Mutating a nanobody against a phage terminase small subunit

The target, a phage terminase small subunit from Enterobacteriaceae, has this sequence: MMVTPAKRWQREQQALRKLREGKQMSGTAQDRRAAEFDLELDRRSLSEAGESHALRAEIKRDKLLPKWLPQVRRYLDAGEVYPYPPLVWCAIWLFDVGDFDAGIDYALKAIEQQQPMPENFASSMGAFVADTVREWAEGEYAAGRSVEPYFSRVFQLVTESWRLHEEITAKYYKLAAQLALRGEDGLQAKPTAFSNLDQLERAQELLQKASSTSKKAGVGTLLDKVTARIRALSRE

The starting binder is a nanobody (VHH) of 113 residues: EVQLVESGGGVVQPGGSLRLSCVASRIIVEYMPMAWYRQTPGNQRDWLATIYGGDITEYADSVKGRFTVSRDNAKNTVYLQMNSLRPEDTALYYCRDYFLGYWGQGTLVTVSS

Structure prediction before any mutation:
Amino acid sequence: MMVTPAKRWQREQQALRKLREGKQMSGTAQDRRAAEFDLELDRRSLSEAGESHALRAEIKRDKLLPKWLPQVRRYLDAGEVYPYPPLVWCAIWLFDVGDFDAGIDYALKAIEQQQPMPENFASSMGAFVADTVREWAEGEYAAGRSVEPYFSRVFQLVTESWRLHEEITAKYYKLAAQLALRGEDGLQAKPTAFSNLDQLERAQELLQKASSTSKKAGVGTLLDKVTARIRALSRE
Amino acid sequence: EVQLVESGGGVVQPGGSLRLSCVASRIIVEYMPMAWYRQTPGNQRDWLATIYGGDITEYADSVKGRFTVSRDNAKNTVYLQMNSLRPEDTALYYCRDYFLGYWGQGTLVTVSS
């Protein structure tokens, strides 16, 4: 069956109108191209709007996510799986604006559907989520604030569900060990500040797991200090 | 080794209440996430609730509003308060170490009509 250039263009314009009216889209070639085209216009507009991370985050939060999330939800509700870049970009943008609840939820849906990452991303969606949440959690840990529930949710995914590079996984065990070694004020402290053997042995076990998972975990000194503290407390 | 010992199970009438306890060793429950699961014969273990470090809690929809997870840091113990119990809540109940995945041996709850 032959489709003329003019007939194809007409179908694409109709699909774009359907998309912008918020109607149900499908995996047809014209519907997919309409979504990809409109998304690329928005991404280009975002790239050209400014250099500030704060300004870009504002545009994502106030314009792009309100526009695209309803369409992504309709796509997910319809149940048909096809390459759908708006799902992937909304997941990324949700992390960029700090909405980790929704970000993890949409990232998991993208992973389940095996959606491809954008061509300029070197990492998988799982690796992106893991690195993003870990970097956030390290900042909260250093400030003495809670890393929950997001660190623990992604920890379970990283250690039990995802097959990520071993260095990523080891860094999650490392941070879990550091969290076990928090003082009463929620701040980090040297191993010599702790006298509870159960606490120290828990941290040791997590550090040993990090080390056995990757030599690049960077836990050797901390593990040695924890081990030495345990030995000192065990002497009579 | 981490040891988790559940207790507080028993037989209760529908609508009744029970409080389960999980005493931990080698885990400081104040700082580490702990979870409750249950298992009926022939089925996988179902997640019920998690208490994260701090005061953050999370619940499965099937128990939200009826079950409450809490902890007593002085006793290094995590609790599951179960209210408005139903016959379908009959199960073996486990606590779990969140990061390394250790399980307790379980405590049996029977809700008999």

Residues are numbered sequentially along each chain, not by an antibody scheme. Every structure and every effect on binding described here comes from computation, not experiment.

The site is mostly helical. On the target, Phe151, Phe155, Ala176 and Leu206 form a hydrophobic patch, with polar and charged residues such as Ser152, Gln156, Asp198, Arg202 and Glu205 around it. The nanobody's CDR3 covers the middle, CDR1 reaches toward target Gln199 and Arg202, and CDR2 lies against target Glu148 and Pro149. Each mutant is made from the current lead, the best design so far, and compared with it.

1. Mutant Y102H behaves in the model as a severely compromised binder. Binder Tyr102, in CDR3, packs against target Glu205 and hydrogen bonds to it. With histidine there, the nanobody cannot be placed on the target with confidence, so there are no new contacts to read. Histidine can also donate a hydrogen bond, but it is shorter and may fail to reach the glutamate. Tyr102 stays.

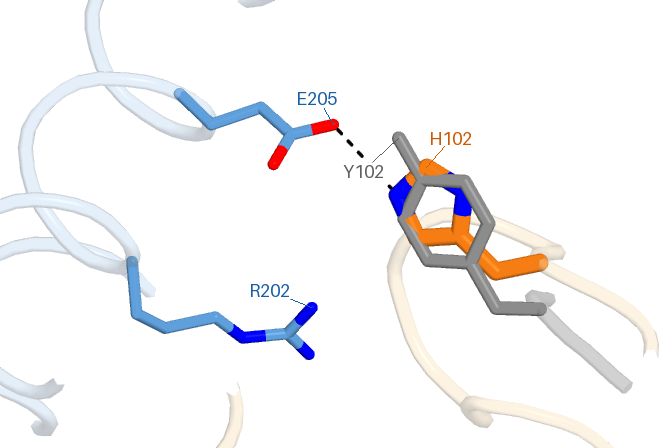
Y102H is shown near target Arg202 and Glu205, with the old side chain gray, the new one orange and target residues blue. In every panel, a dashed line is a polar contact in that particular model; only those that persist from model to model count as bonds in the text.

2. What F99K produces is much weaker predicted binding. Binder Phe99, in CDR3, rests against target Phe151, Ser152, Phe155 and Ala176, and the lysine mutant has no reliable binding position. Burying a charge among mostly nonpolar groups costs it the water that stabilizes it, which probably adds to the loss of the aromatic ring. The starting design remains the current lead.

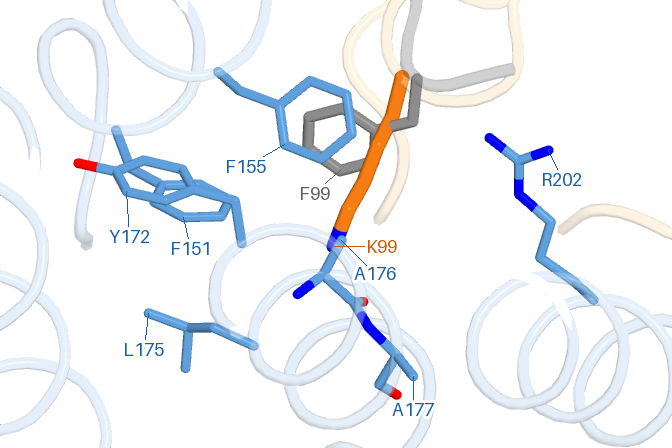
The F99K mutant is laid onto the earlier design's pose, near target Phe151, Phe155 and Ala176.

3. G53P is worth a look because it greatly improves predicted binding. Binder Gly53, in CDR2, only grazes target Glu148, and proline makes no consistent contact, so the visible changes lie elsewhere. Binder Val2 now packs against target Arg202, and binder Arg26 gains a backbone hydrogen bond to that residue, though their positive charges also come close. Binder Asp97 loses its salt bridge to Arg202, and binder Phe99 leaves target Ser152. Proline restricts the backbone, so it may stiffen CDR2 and reseat the nanobody, but the contacts alone do not explain so large a gain. G53P is carried forward.

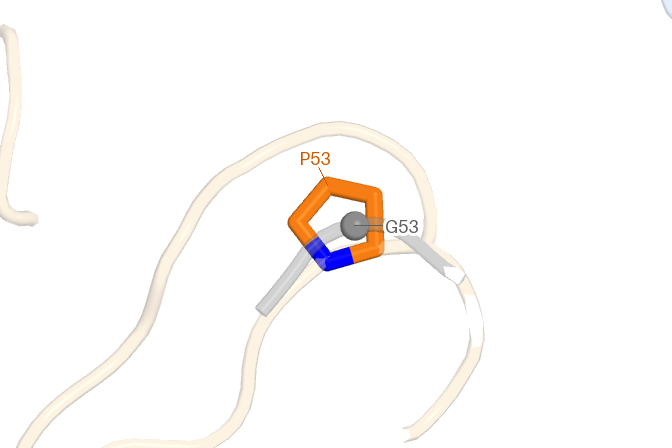
G53P is shown with no target residue close enough to be drawn.

4. As a variant of the current lead, F99W is predicted to be a stronger binder. Binder Phe99 by now packs against target Phe151, Phe155, Ala176 and Leu206. Tryptophan keeps all of these, reaches target Leu179 and hydrogen bonds to target Ser152. Its larger ring, which carries an NH donor, seems suited to a hydrophobic patch with a polar edge. This mutant becomes the current lead.

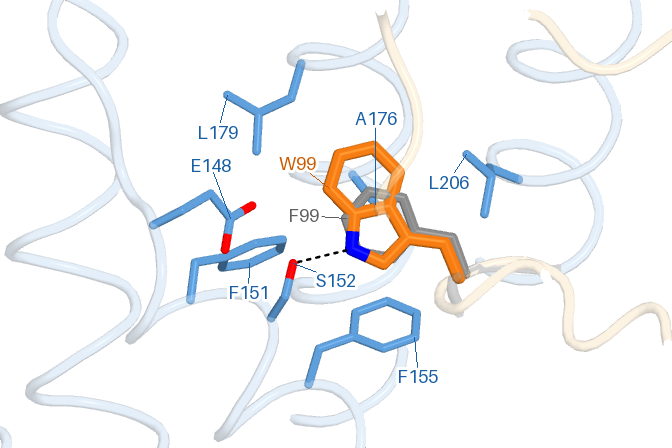
F99W is shown among target Phe151, Ser152, Phe155, Ala176, Leu179 and Leu206.

5. Y98P yields a binder that is expected to grip the target about as firmly as the current lead. Binder Tyr98, in CDR3, packs against target Ser152 and Gln156 and hydrogen bonds to the glutamine. Proline gives these up and merely brushes target Phe155 and Glu160. The tyrosine's contacts apparently contribute little overall, or a stiffer loop makes up for them. The mutation is not kept.

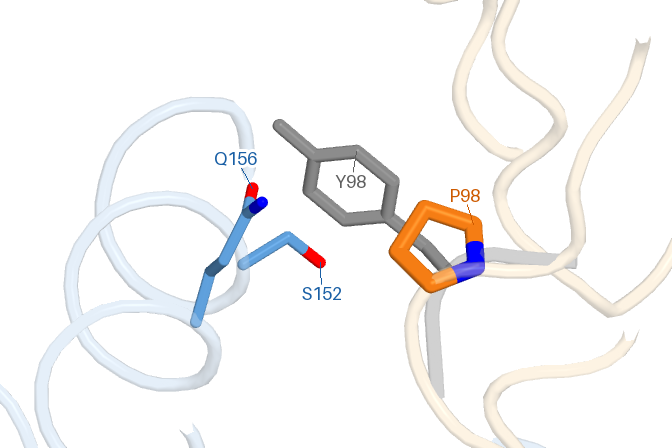
Y98P is shown beside target Ser152 and Gln156.

6. Computed binding strength for R26V is lower than for the current lead. Binder Arg26, in CDR1, packs against target Asp198 and forms a salt bridge with it, besides its backbone hydrogen bond to target Arg202. Valine packs against both residues but makes neither polar interaction. A short, branched, nonpolar side chain is probably a poor match for this charged surface, and it may shift the backbone too. Arg26 stays.

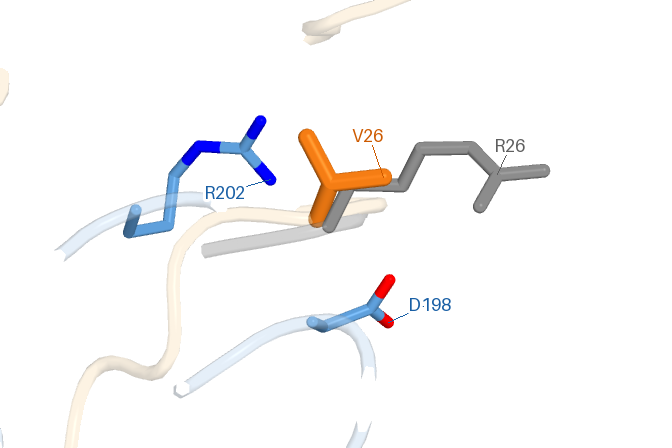
R26V is shown beside target Asp198 and Arg202.

7. Mutant E58I behaves in the model as a poorer binder. Binder Glu58, in CDR2, packs against target Pro149 and forms a salt bridge with target Arg153, while sitting near the like charge of target Asp101. Isoleucine removes that repulsion but holds no lasting contact with the target. The likely cost is the loss of any hold on this edge of the site. The current lead is unchanged.

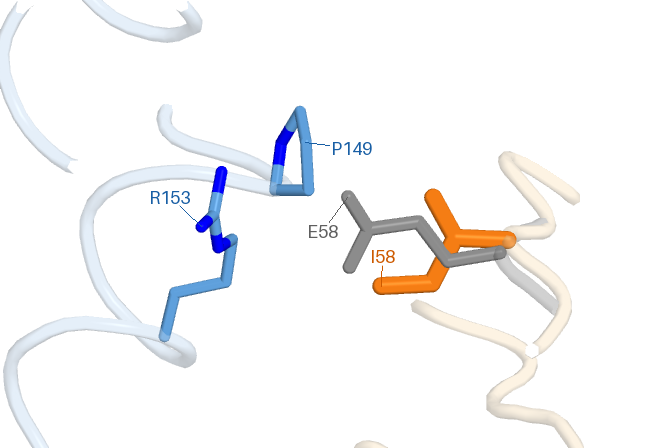
E58I is shown near target Pro149 and Arg153.

8. What R26K produces is essentially unaltered predicted binding. Like arginine, the binder's lysine packs against target Asp198 and makes the backbone hydrogen bond to target Arg202. The salt bridge to Asp198 disappears, as does the packing of binder Ile27 against Arg202. Set beside R26V, this suggests that a polar side chain and the backbone bond matter more than the salt bridge. The mutation is not adopted.

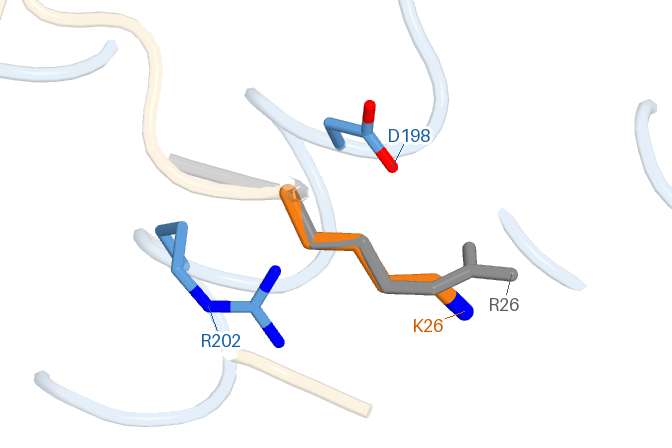
R26K is shown next to target Asp198 and Arg202.

9. P33T is worth a look because it sharply impairs predicted binding. Binder Pro33, in CDR1, lies only lightly against target Glu148 and Ser152. Threonine packs against Ser152 and hydrogen bonds to it, but binder Glu58 comes off target Pro149 and binder Tyr98 comes off Ser152. Proline may be holding a backbone shape on which other residues depend, and a new hydrogen bond need not repay such a disturbance. Pro33 stays.

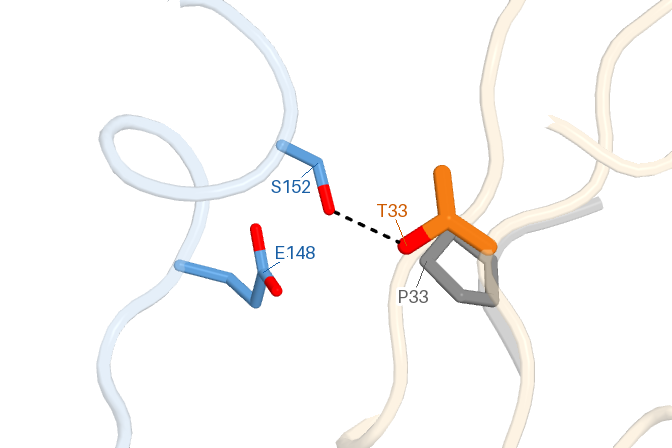
P33T is shown near target Glu148 and Ser152.

10. As a variant of the current lead, E58R is predicted to be about equally effective. The binder's glutamate paired with target Arg153, whereas arginine puts a like charge beside it. Yet the new side chain packs against both Arg153 and target Pro149, and the unfavorable approach to target Asp101 is gone. Together with E58I, this suggests that a long, polar side chain able to stay in contact matters more than the sign of its charge. Glu58 is retained.

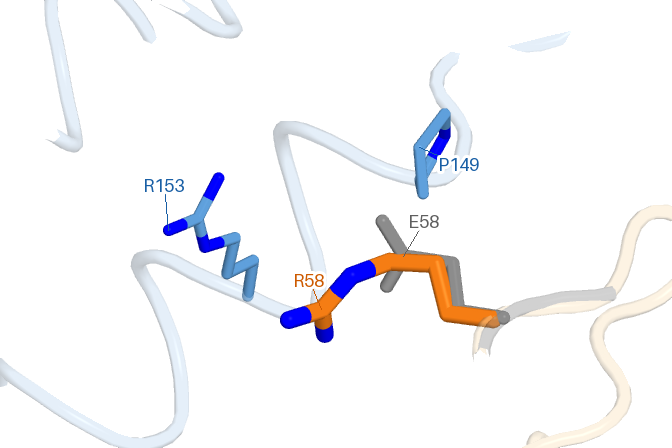
E58R is shown beside target Pro149 and Arg153.

11. R96N yields a binder whose modelled grip is about as firm as the current lead's. Binder Arg96, in CDR3, forms a salt bridge with target Glu160, while the shorter asparagine makes no persistent contact. The pair seems to add little, perhaps because the charges are nearly as well satisfied by water. The current lead keeps Arg96.

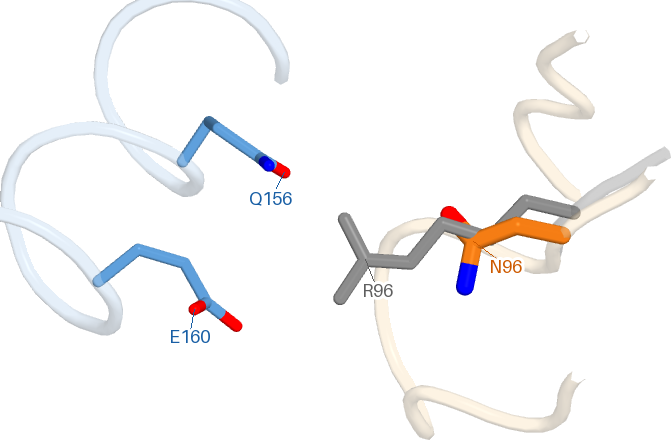
R96N is shown near target Gln156 and Glu160.

12. Computed binding strength for Y98L is higher than for the current lead. The binder's leucine still packs against target Gln156, but lacks the tyrosine's hydrogen bond to it and the contact with target Ser152. The contacts do not account for the gain. One possibility is that leucine fits more comfortably beside binder Trp99 than tyrosine does, while keeping a hold on Gln156 that proline lacked. Y98L joins G53P and F99W in the current lead.

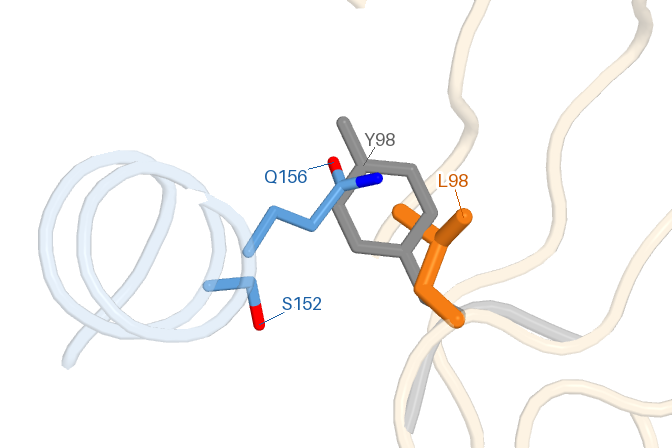
Y98L is shown next to target Ser152 and Gln156.

13. Mutant Y31F behaves in the model as a binder roughly equivalent to the current lead. In CDR1, the binder's tyrosine and phenylalanine both pack against target Gln199, so the ring appears to suffice without its hydroxyl. Binder Ile28 picks up a contact with target Asn196, to no clear benefit. The mutation is left out.

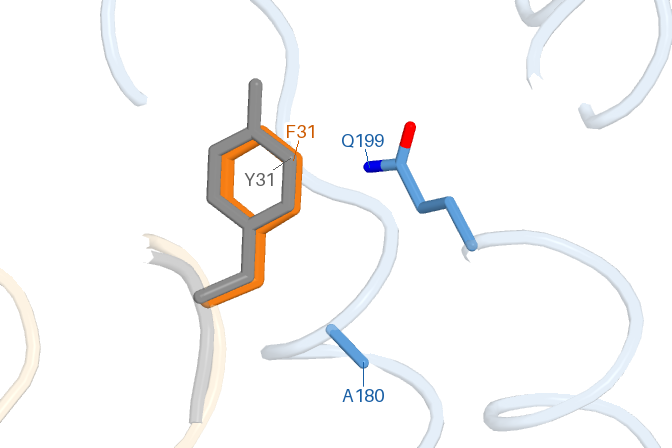
Y31F is shown near target Ala180 and Gln199.

14. What R26H produces is little or no change in predicted binding. In the current lead, binder Arg26 forms salt bridges with target Asp198 and Glu201 but lies near the positive charge of target Arg202. Histidine loses the bridges and that repulsion, hydrogen bonds to Asp198, and keeps both the packing on Asp198 and the backbone bond to Arg202. As with lysine, a polar residue that preserves the backbone bond seems sufficient. Arg26 is kept.

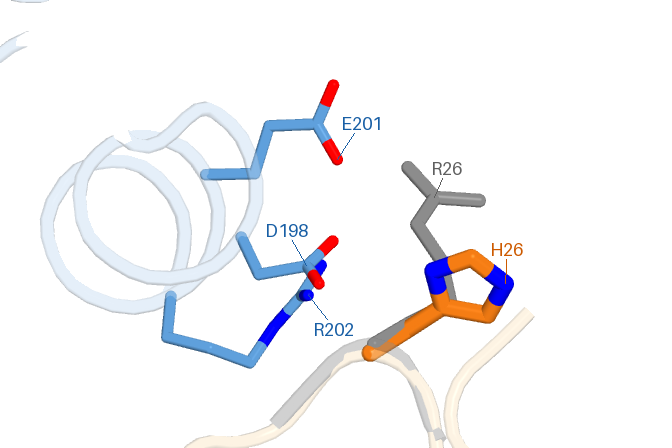
R26H is shown near target Asp198, Glu201 and Arg202.

The best design overall carries G53P, Y98L and F99W. It has a confidently modelled interface and is predicted to bind far better than the starting nanobody.

Its sequence is: EVQLVESGGGVVQPGGSLRLSCVASRIIVEYMPMAWYRQTPGNQRDWLATIYPGDITEYADSVKGRFTVSRDNAKNTVYLQMNSLRPEDTALYYCRDLWLGYWGQGTLVTVSS

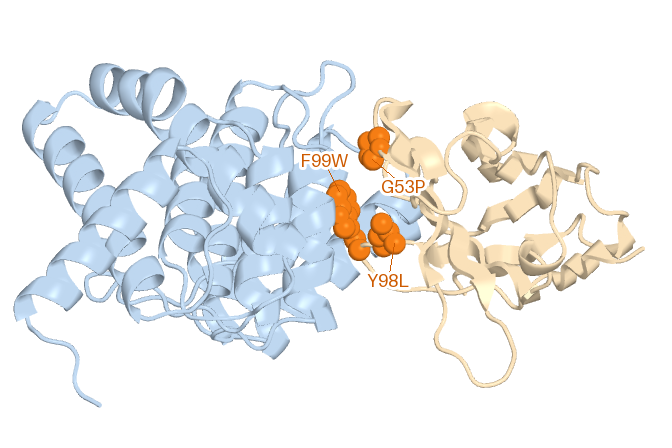
The whole final complex is shown with the target pale blue, the binder pale orange and the side chains that differ from the start as orange spheres.

Against this target, the predictions favor an interface centered on CDR3. Binder position 99 calls for a large aromatic side chain, with tryptophan the best tried, to cover the patch around target Phe151, Phe155 and Leu206 and bond to target Ser152. Leucine is preferred at binder position 98, against target Gln156, and tyrosine at 102, against target Glu205. Binder Leu100 also packs against the helix bearing Glu205, though it was never varied.

The predictions also favor proline at binder positions 33 and 53, probably for loop shape. Toward the edges, position 26 does best with a polar residue that keeps the backbone bond to target Arg202, and position 58 with a long charged side chain that reaches target Pro149 and Arg153. Either aromatic ring tried serves at 31, and the salt bridges from positions 26, 58 and 96 each appear replaceable. The changes to avoid are lysine in the hydrophobic patch, histidine at 102, threonine at 33, and branched nonpolar residues at 26 or 58.